Client: The target is a THAP-type domain-containing protein from Macrosiphini aphids: MVNFCSGFDCTSSSDVRKDLSFHKFPLKEKERLQQWVHAVRRKDFKPTSSSTLCSLHFKETDFYSAVVSGKKMLKKSAVPTVFNLPIHLTTKIKERRIL

My starting nanobody is: EVQLVESGGGLVQAGGSLGLSCSASGLDLDDIPRGWYRQAPGKQREFVARISYLGRTLYADTVKGRFTISRDNAKNTVYLQMNSLKPEDTAVYYCSSVDFNNKPYWGQGTLVTVSS

Predicted complex (target, then binder):
């Protein structure tokens, strides 16, 4: 199954970015789920069991380094915090007005 | 119901150019990535290009520098400009979209034939 990233303005998918891991939303953990949904910044987004975020949206410190057999495992406390665009697009986001 | 309709396919000489378009209905295009895949006879479908809401693009290495993807949200349409075409670009080109819950949508495909 091809996984597509739900992250804001992300183009990643598992068939193209084989170097990335894709992580399901924590549907059973109410407070953590709310943090993930807020971080995605999509209007009216309601994740399902099929929804995923790719590893680009997490810091390196959000993963266990000691258990890796070629794939990173998210820490239980991990919340997606990395949604930076390339520098040339980051300026457009910072200058976007709230209407 | 979601419908994706490709147009613009046809026969073109190697080195030539061709523009594809894909109109969509039944989807909210502002927040979802749109793209193109292609399938040559006897081969598996392969990724060509994808464009995000803010215009971030991703291209397969085989088309980078020759193909340009763009989108027009007012018309619910995505475009693929194909330049410097090669016989290896001959394929059925499929418009693609995916909703935020990983459900993919495909058009019926448009044939592009590049003659030498």
């Amino acid at each position: 199954m091809v996984n597509f990233c739900s992250g804001f303005d992300c183009t990643s998918s598992s068939d193209v970015r084989k170097d990335l891991s894709f992580h399901k939303f924590p549907l059973k953990e109410k407070e953590r789920l709310q943090q993930w949904v807020h971080a995605v910044r999509r209007k009216d987004f309601k994740p399902t069991s099929s929804s995923t975020l790719c590893s680009l949206h997490f810091k390196e410190t959000d993963f266990y380094s000691a258990v890796v057999s070629g794939k990173k495992m998210l820490k239980k406390s991990a919340v997606p915090t990395v949604f930076n665009l390339p520098i040339h697009l980051t300026t457009k986001i910072k200058e976007r007005r709230i209407l | 119901e979601v419908q994706l309709v490709e147009s613009g396919g046809g026969l073109v000489q190697a080195g030539g150019s061709l523009g594809l378009s894909c109109s969509a209905s039944g989807l909210d295009l502002d927040d979802i990535p749109r793209g193109w895949y292609r399938q040559a006879p006897g081969k598996q479908r392969e990724f060509v290009a994808r464009i995000s809401y803010l215009g971030r693009t991703l291209y397969a290495d085989t088309v980078k520098g020759r193909f340009t993807i763009s989108r027009d949200n007012a018309k619910n349409t995505v475009y693929l400009q194909m330049n410097s075409l090669k016989p290896e670009d001959t394929a059925v080109y499929y418009c693609s979209s995916v909703d935020f819950n990983n459900k993919p949508y495909w058009g019926q495909g448009t044939l592009v034939t590049v003659s030498s």

Where does it sit?

Consultant: Mainly on target loops, around Phe4 to Val16 and Arg42 to Ser51. Numbering is sequential along each chain, not by an antibody scheme. Every structure and change in binding here is computed, not measured.

Client: The first candidate swaps Ser52 to Glu and Asn102 to Asp. Ser52, in CDR2, hydrogen-bonds to target Asp9; Asn102, in CDR3, to the target's Phe4 and Ser50 backbones. Does binding rise, fall or hold?

Consultant: It falls sharply in the prediction, with no reliable pose. Glu may repel target Asp9, though either swap could be responsible.

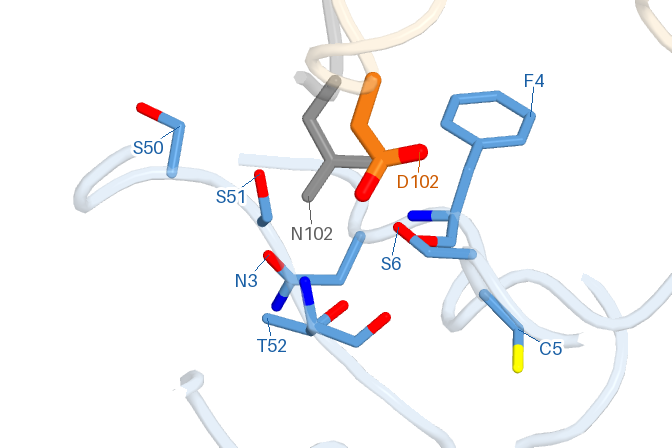
Asn102 to Asp, overlaid on the earlier pose near target Phe4 and Ser50, with the old side chain gray, the new orange and the target blue. In every panel, a dashed line is a polar contact in that particular model; a bond that most other predictions lack is treated as absent in the text.

Client: Leu58 to Gln and Asn101 to Leu? Leu58 rests on target Val16; Asn101 touches target Thr48 and hydrogen-bonds to Ser51. Gain, loss or neutral?

Consultant: A predicted loss. Both replacements only graze the target, probably giving up a hydrophobic contact and a hydrogen bond.

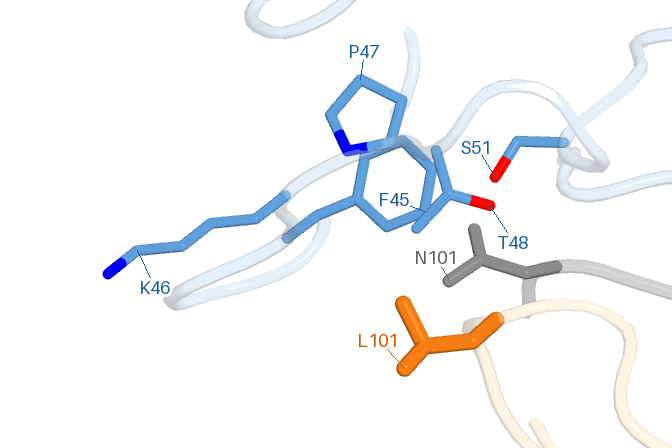
Asn101 to Leu, near target Thr48 and Ser51.

Client: Arg50 to Ser, with Leu54 to Ile? In CDR2, Arg50 lies against target Phe4 and hydrogen-bonds to Thr11's backbone and Ser13; Leu54 contacts target Asp9. Where does this rank?

Consultant: Far below the incumbent, with no dependable predicted pose. Serine is presumably too short to replace arginine's contacts.

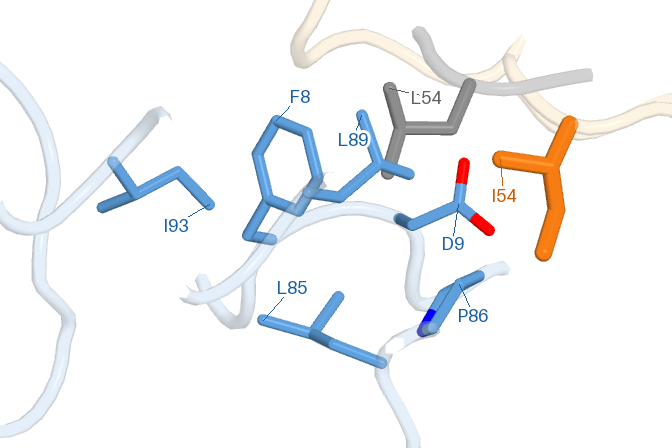
Leu54 to Ile, near target Phe8 and Asp9.

Client: Take Ser52 to Asp, beside target Asp9, and Phe100 to Leu, where the ring meets target Arg42 and Phe45. Should we expect improvement?

Consultant: No, expect a steep decline, and no trustworthy pose. Charge repulsion and the missing ring are both plausible causes.

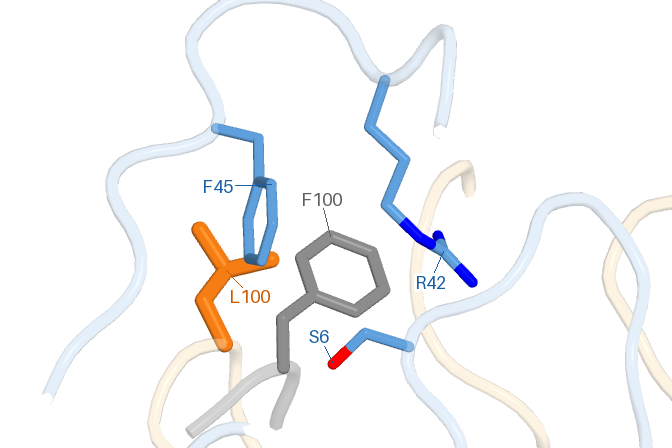
Phe100 to Leu, overlaid on the earlier pose near target Arg42 and Phe45.

Client: How do Ile51 to Leu and Gly55 to His stack up? Ile51 brushes target Thr11; Gly55 has no stable contact.

Consultant: Roughly level in the model. Neither replacement engages the target consistently, so the incumbent stays.

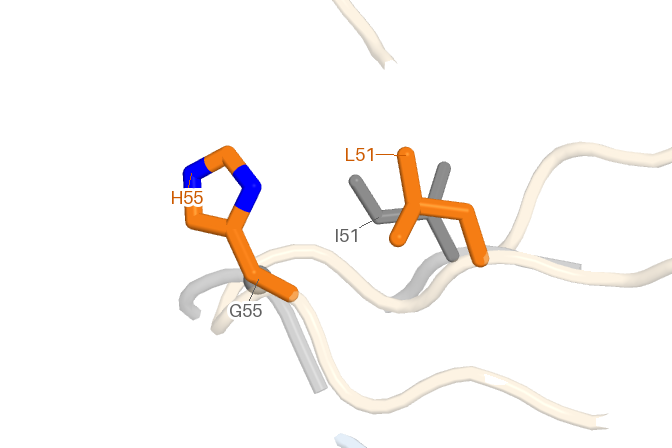
Ile51 to Leu and Gly55 to His, with no target residue close enough to draw.

Client: Arg56 skims target Asp9, Thr11 and Asn84. What does Arg56 to Lys do to binding?

Consultant: It preserves predicted binding. Lysine keeps the charge and still skims target Asp9 and Thr11. We keep arginine.

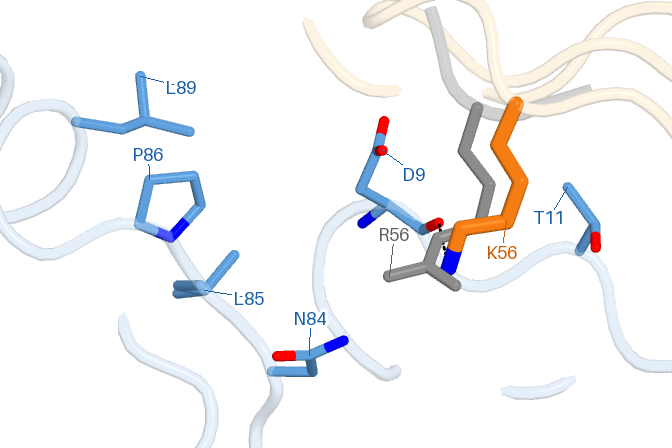
Arg56 to Lys, near target Asp9, Thr11 and Asn84.

Client: How would you label Ser52 to Arg with Arg56 to Trp, replacing the hydrogen bond and light contact to target Asp9?

Consultant: A large predicted loss, without a convincing pose. Bulk may crowd this loop despite arginine's complementary charge.

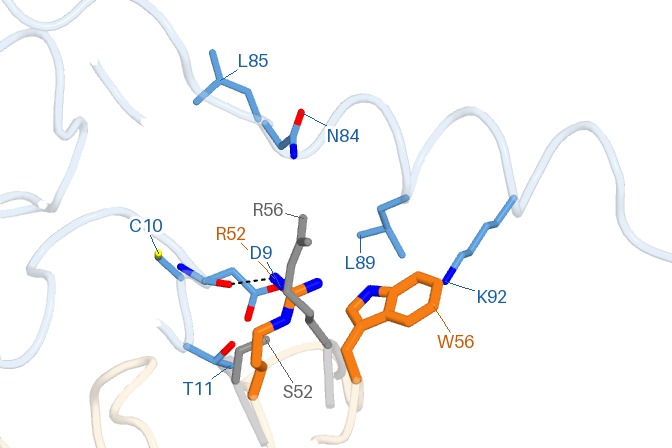
Ser52 to Arg and Arg56 to Trp, near target Asp9 and Thr11.

Client: Where would Ser52 to Gly with Phe100 to Tyr rank? Again, those touch target Asp9, and Arg42 and Phe45, respectively.

Consultant: Above the incumbent in the prediction, so both carry forward. Tyr100 keeps the ring contacts, and its backbone bonds to target Ser51. Gly52 makes little contact, but Gly55 now hydrogen-bonds to target Asp9, and Arg56 to target Asn84. Glycine may let CDR2 settle closer, though neither swap is isolated.

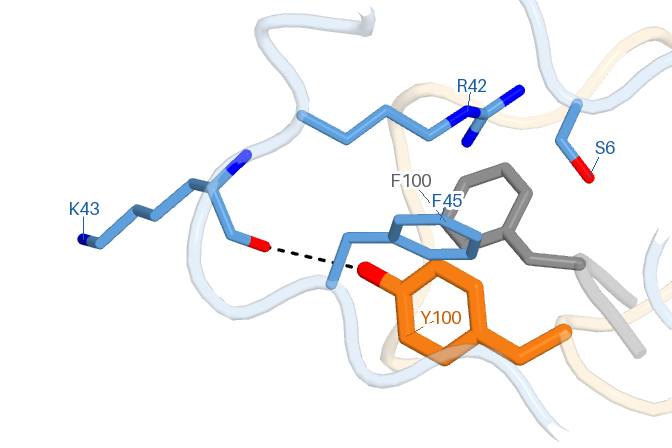
Phe100 to Tyr, near target Arg42 and Phe45.

Client: Would Arg50 to Ser with Asn101 to Gln help? Arg50 holds target Phe4, Thr11 and Ser13; Asn101 now just grazes target Thr48 and Ser50.

Consultant: No, expect a severe decline, with the pose unresolved. Losing Arg50 is the likelier cause.

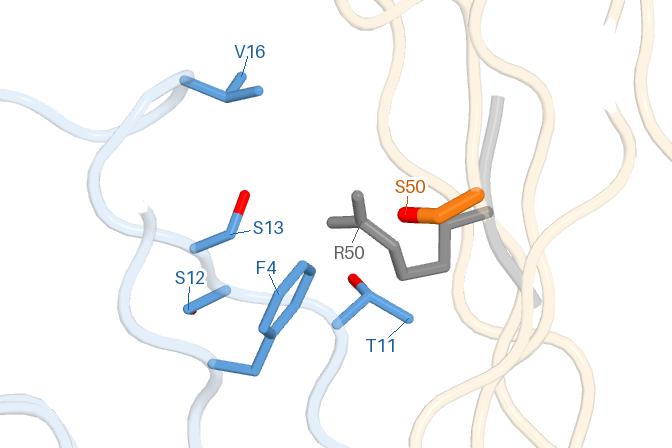
Arg50 to Ser, near target Phe4, Thr11 and Ser13.

Client: Leu54 now nestles against target Phe8, Asp9, Pro86 and Leu89. How does Leu54 to Trp compare?

Consultant: Behind, as modelled. Tryptophan reaches target Lys92 but leaves Pro86, and Gly55 loses its bond to target Asp9. The large ring probably displaces the loop.

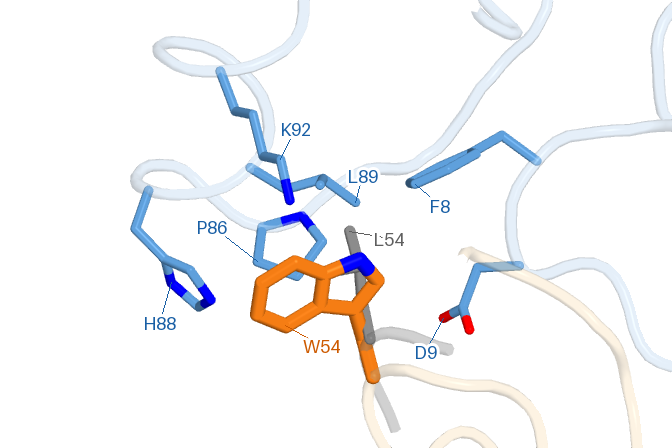
Leu54 to Trp, near target Phe8, Leu89 and Lys92.

Client: Do Leu29 to Phe and Asn101 to Ser raise or lower binding? Leu29, in CDR1, has no lasting contact; Asn101 grazes target Thr48 and Ser50.

Consultant: They raise predicted binding, and both stay. Phe29 brushes target Asp44, Ser101 sits against target Thr48, and Tyr53 gains target Phe8. Serine may fit more snugly, but the credit can't be divided.

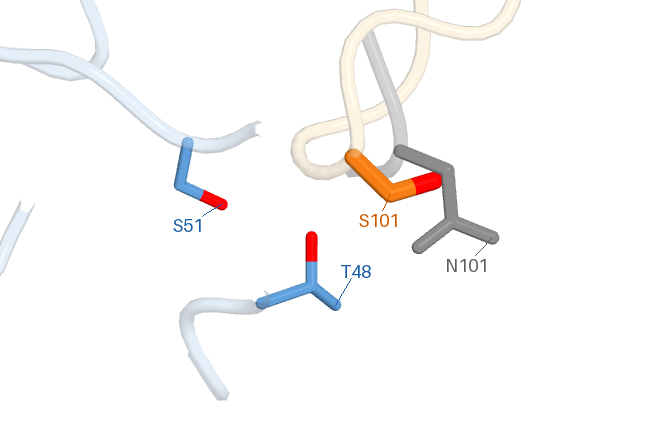
Asn101 to Ser, near target Thr48 and Ser51.

Client: Gly52 to Ser with Leu54 to Phe: gain or loss? Gly52 skims target Asp9 and Thr11; Leu54 touches target Phe8, Asp9 and Leu89.

Consultant: A computed loss. Ser52 regains its hydrogen bond to target Asp9 and Phe54 reaches target Ile93, but Tyr53, Gly55 and Arg56 each lose a contact. Extra bulk seems to disturb the neighbours.

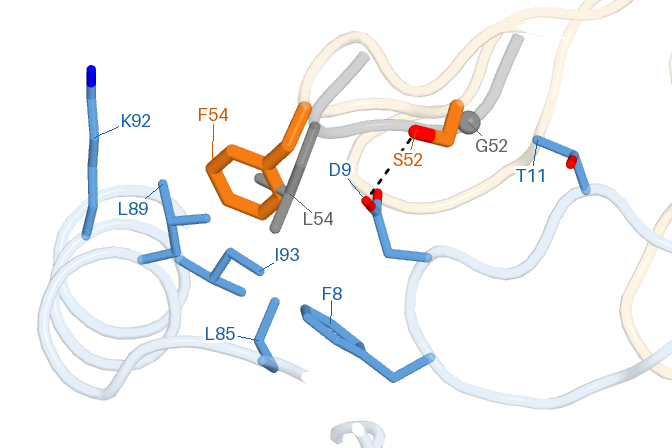
Gly52 to Ser and Leu54 to Phe, near target Asp9, Leu89 and Ile93.

Client: How does Arg50 to Ile alone rank, given arginine's contacts with target Phe4, Thr11 and Ser13?

Consultant: Far below, with no credible predicted pose. This isolates position 50: isoleucine's side chain cannot hydrogen-bond, which likely matters.

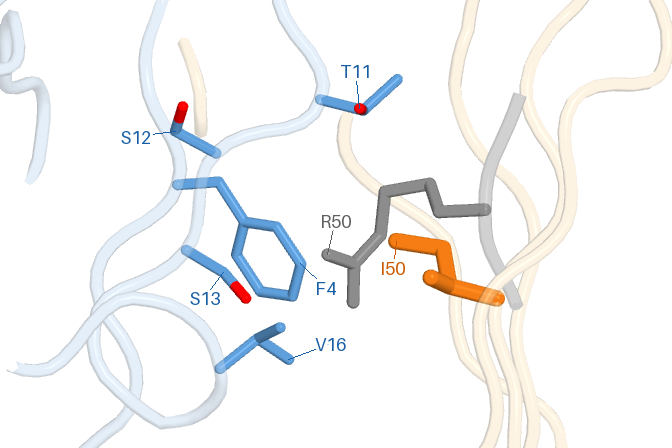
Arg50 to Ile, near target Phe4, Thr11 and Ser13.

Client: Should Tyr53 to Gln with Val98 to Arg improve things? They rest on target Phe8 and Phe4, respectively.

Consultant: No, expect a decline. Both contacts persist and Gln53 adds a bond to target Asp9's backbone, but the binder's Asp31 leaves target Phe8. These aromatic surfaces may prefer less polar partners.

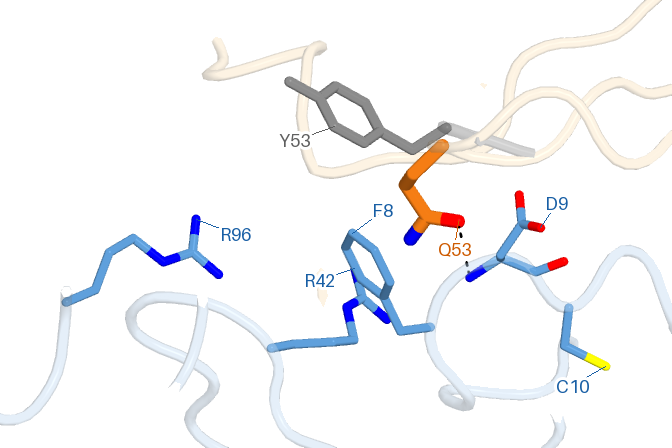
Tyr53 to Gln, near target Phe8 and Asp9.

Client: How do Arg50 to Gln and Asn102 to Leu fare? Arg50 hydrogen-bonds to target Thr11 and Ser13, Asn102 to target Phe4 and Ser50.

Consultant: Far behind in the model, which finds no reliable pose. Glutamine probably lacks the reach, and leucine lacks polar groups.

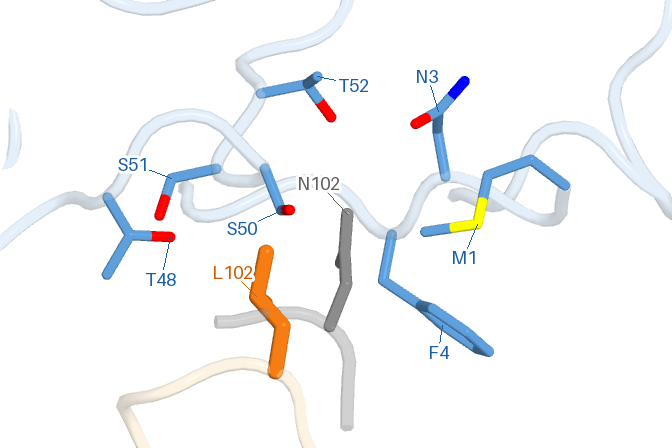
Asn102 to Leu, overlaid on the earlier pose near target Phe4 and Ser50.

Client: Ile32, in CDR1, lightly touches target Arg42. What does Ile32 to Asn do to binding?

Consultant: It raises predicted binding and joins the incumbent. Asn32 hydrogen-bonds to target Arg42, and Tyr100 adds bonds to target Ser6 and Lys46. An amide plausibly suits arginine better than a hydrocarbon does.

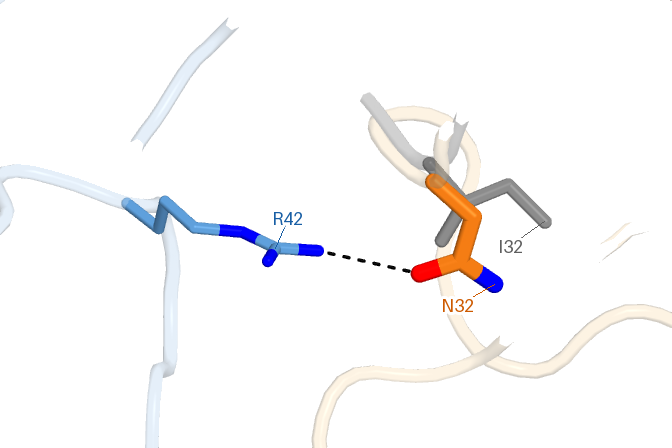
Ile32 to Asn, beside target Arg42.

Client: What label goes on Phe29 to Asp with Arg50 to Gln? Phe29 now lies on target Asp44; Arg50 spans target Phe4, Thr11 and Ser13.

Consultant: A heavy predicted loss. Gln50 retains only target Thr11, without hydrogen bonds. Asp29 leaves target Asp44, perhaps repelled, and Tyr100 loses contacts too.

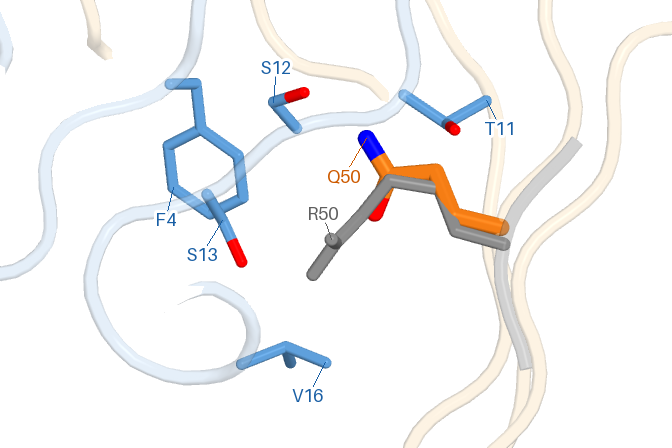
Arg50 to Gln, near target Phe4, Thr11 and Ser13.

Client: Rank Gly52 to Lys with Leu54 to Ile. Gly52 skims target Asp9 and Thr11; Leu54 covers target Phe8, Asp9, Pro86 and Leu89.

Consultant: Below the incumbent, by prediction. Lys52 bonds to the target's Gly7 and Cys10 backbones, but Ile54 leaves target Pro86 and Leu89. Tyr53 loses its contacts, and Asp31 its salt bridge to target Arg42. The rearrangement apparently costs more than it adds.

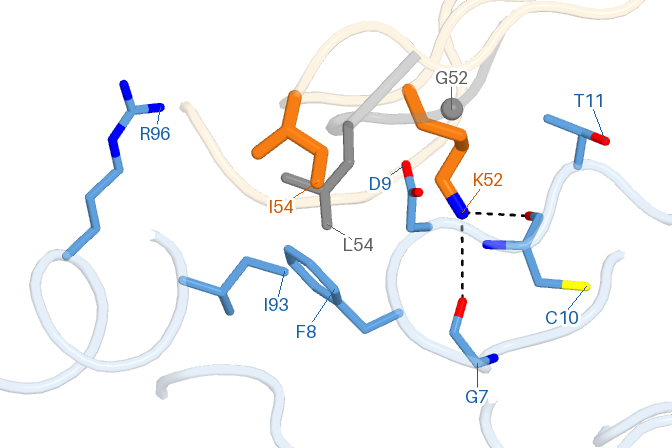
Gly52 to Lys and Leu54 to Ile, near target Gly7, Asp9 and Cys10.

Client: Would Gly55 to Arg with Thr57 to Ser help? Gly55's backbone bonds to target Asp9; Thr57 brushes target Thr11.

Consultant: No, expect no meaningful change. Both contacts survive, probably because they depend little on these side chains, though Arg56 and Asn102 each shed one. The incumbent stands.

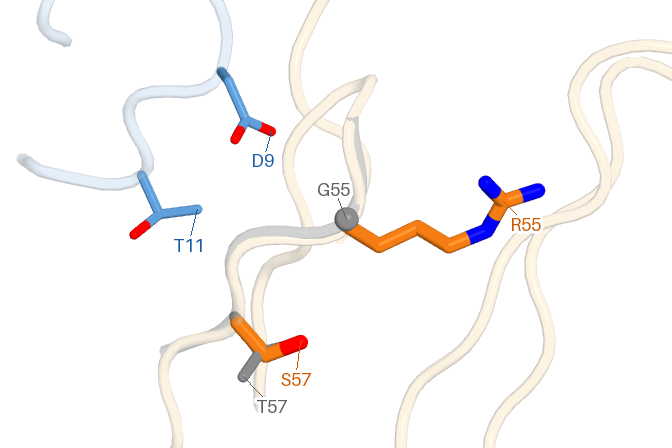
Gly55 to Arg and Thr57 to Ser, near target Asp9 and Thr11.

Client: Which design is best overall?

Consultant: The one carrying Leu29 to Phe, Ile32 to Asn, Ser52 to Gly, Phe100 to Tyr and Asn101 to Ser. Its predicted binding is far better than the start's, with moderate confidence in the interface: EVQLVESGGGLVQAGGSLGLSCSASGLDFDDNPRGWYRQAPGKQREFVARIGYLGRTLYADTVKGRFTISRDNAKNTVYLQMNSLKPEDTAVYYCSSVDYSNKPYWGQGTLVTVSS

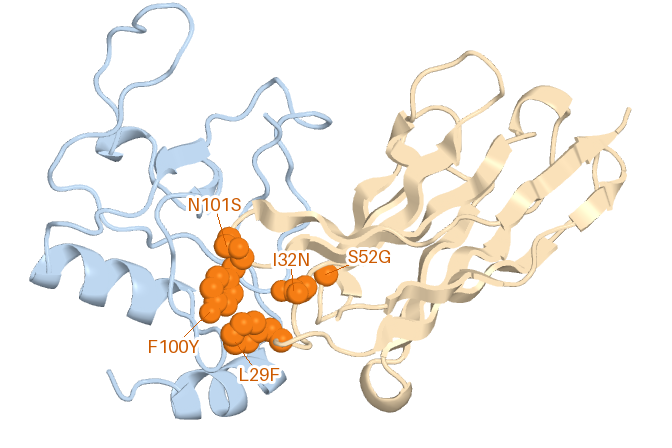
The final complex, target pale blue and binder pale orange, with changed side chains as orange spheres.

Client: What does this target want from a binder?

Consultant: Above all, the predictions favor Arg50, bridging target Phe4, Thr11 and Ser13; every candidate replacing it falls far behind. They favor a compact CDR2 whose backbone, from 53 to 56, hydrogen-bonds to target Asp9, with glycine at 52 and leucine at 54.

Around target Arg42, they favor polar Asn32, acidic Asp31 and an aromatic ring at 100, with small Ser101 against target Thr48 and Asn102 bonding to the target's backbone. Framework Tyr37 and Phe47 meet target Asp15 and Val16, but go untested.

Positions 51, 55 and 57 look tolerant. Avoid charged or bulky residues at 52, large rings at 54, and polar replacements for Leu58 or Val98, remembering that most of this evidence comes from paired swaps.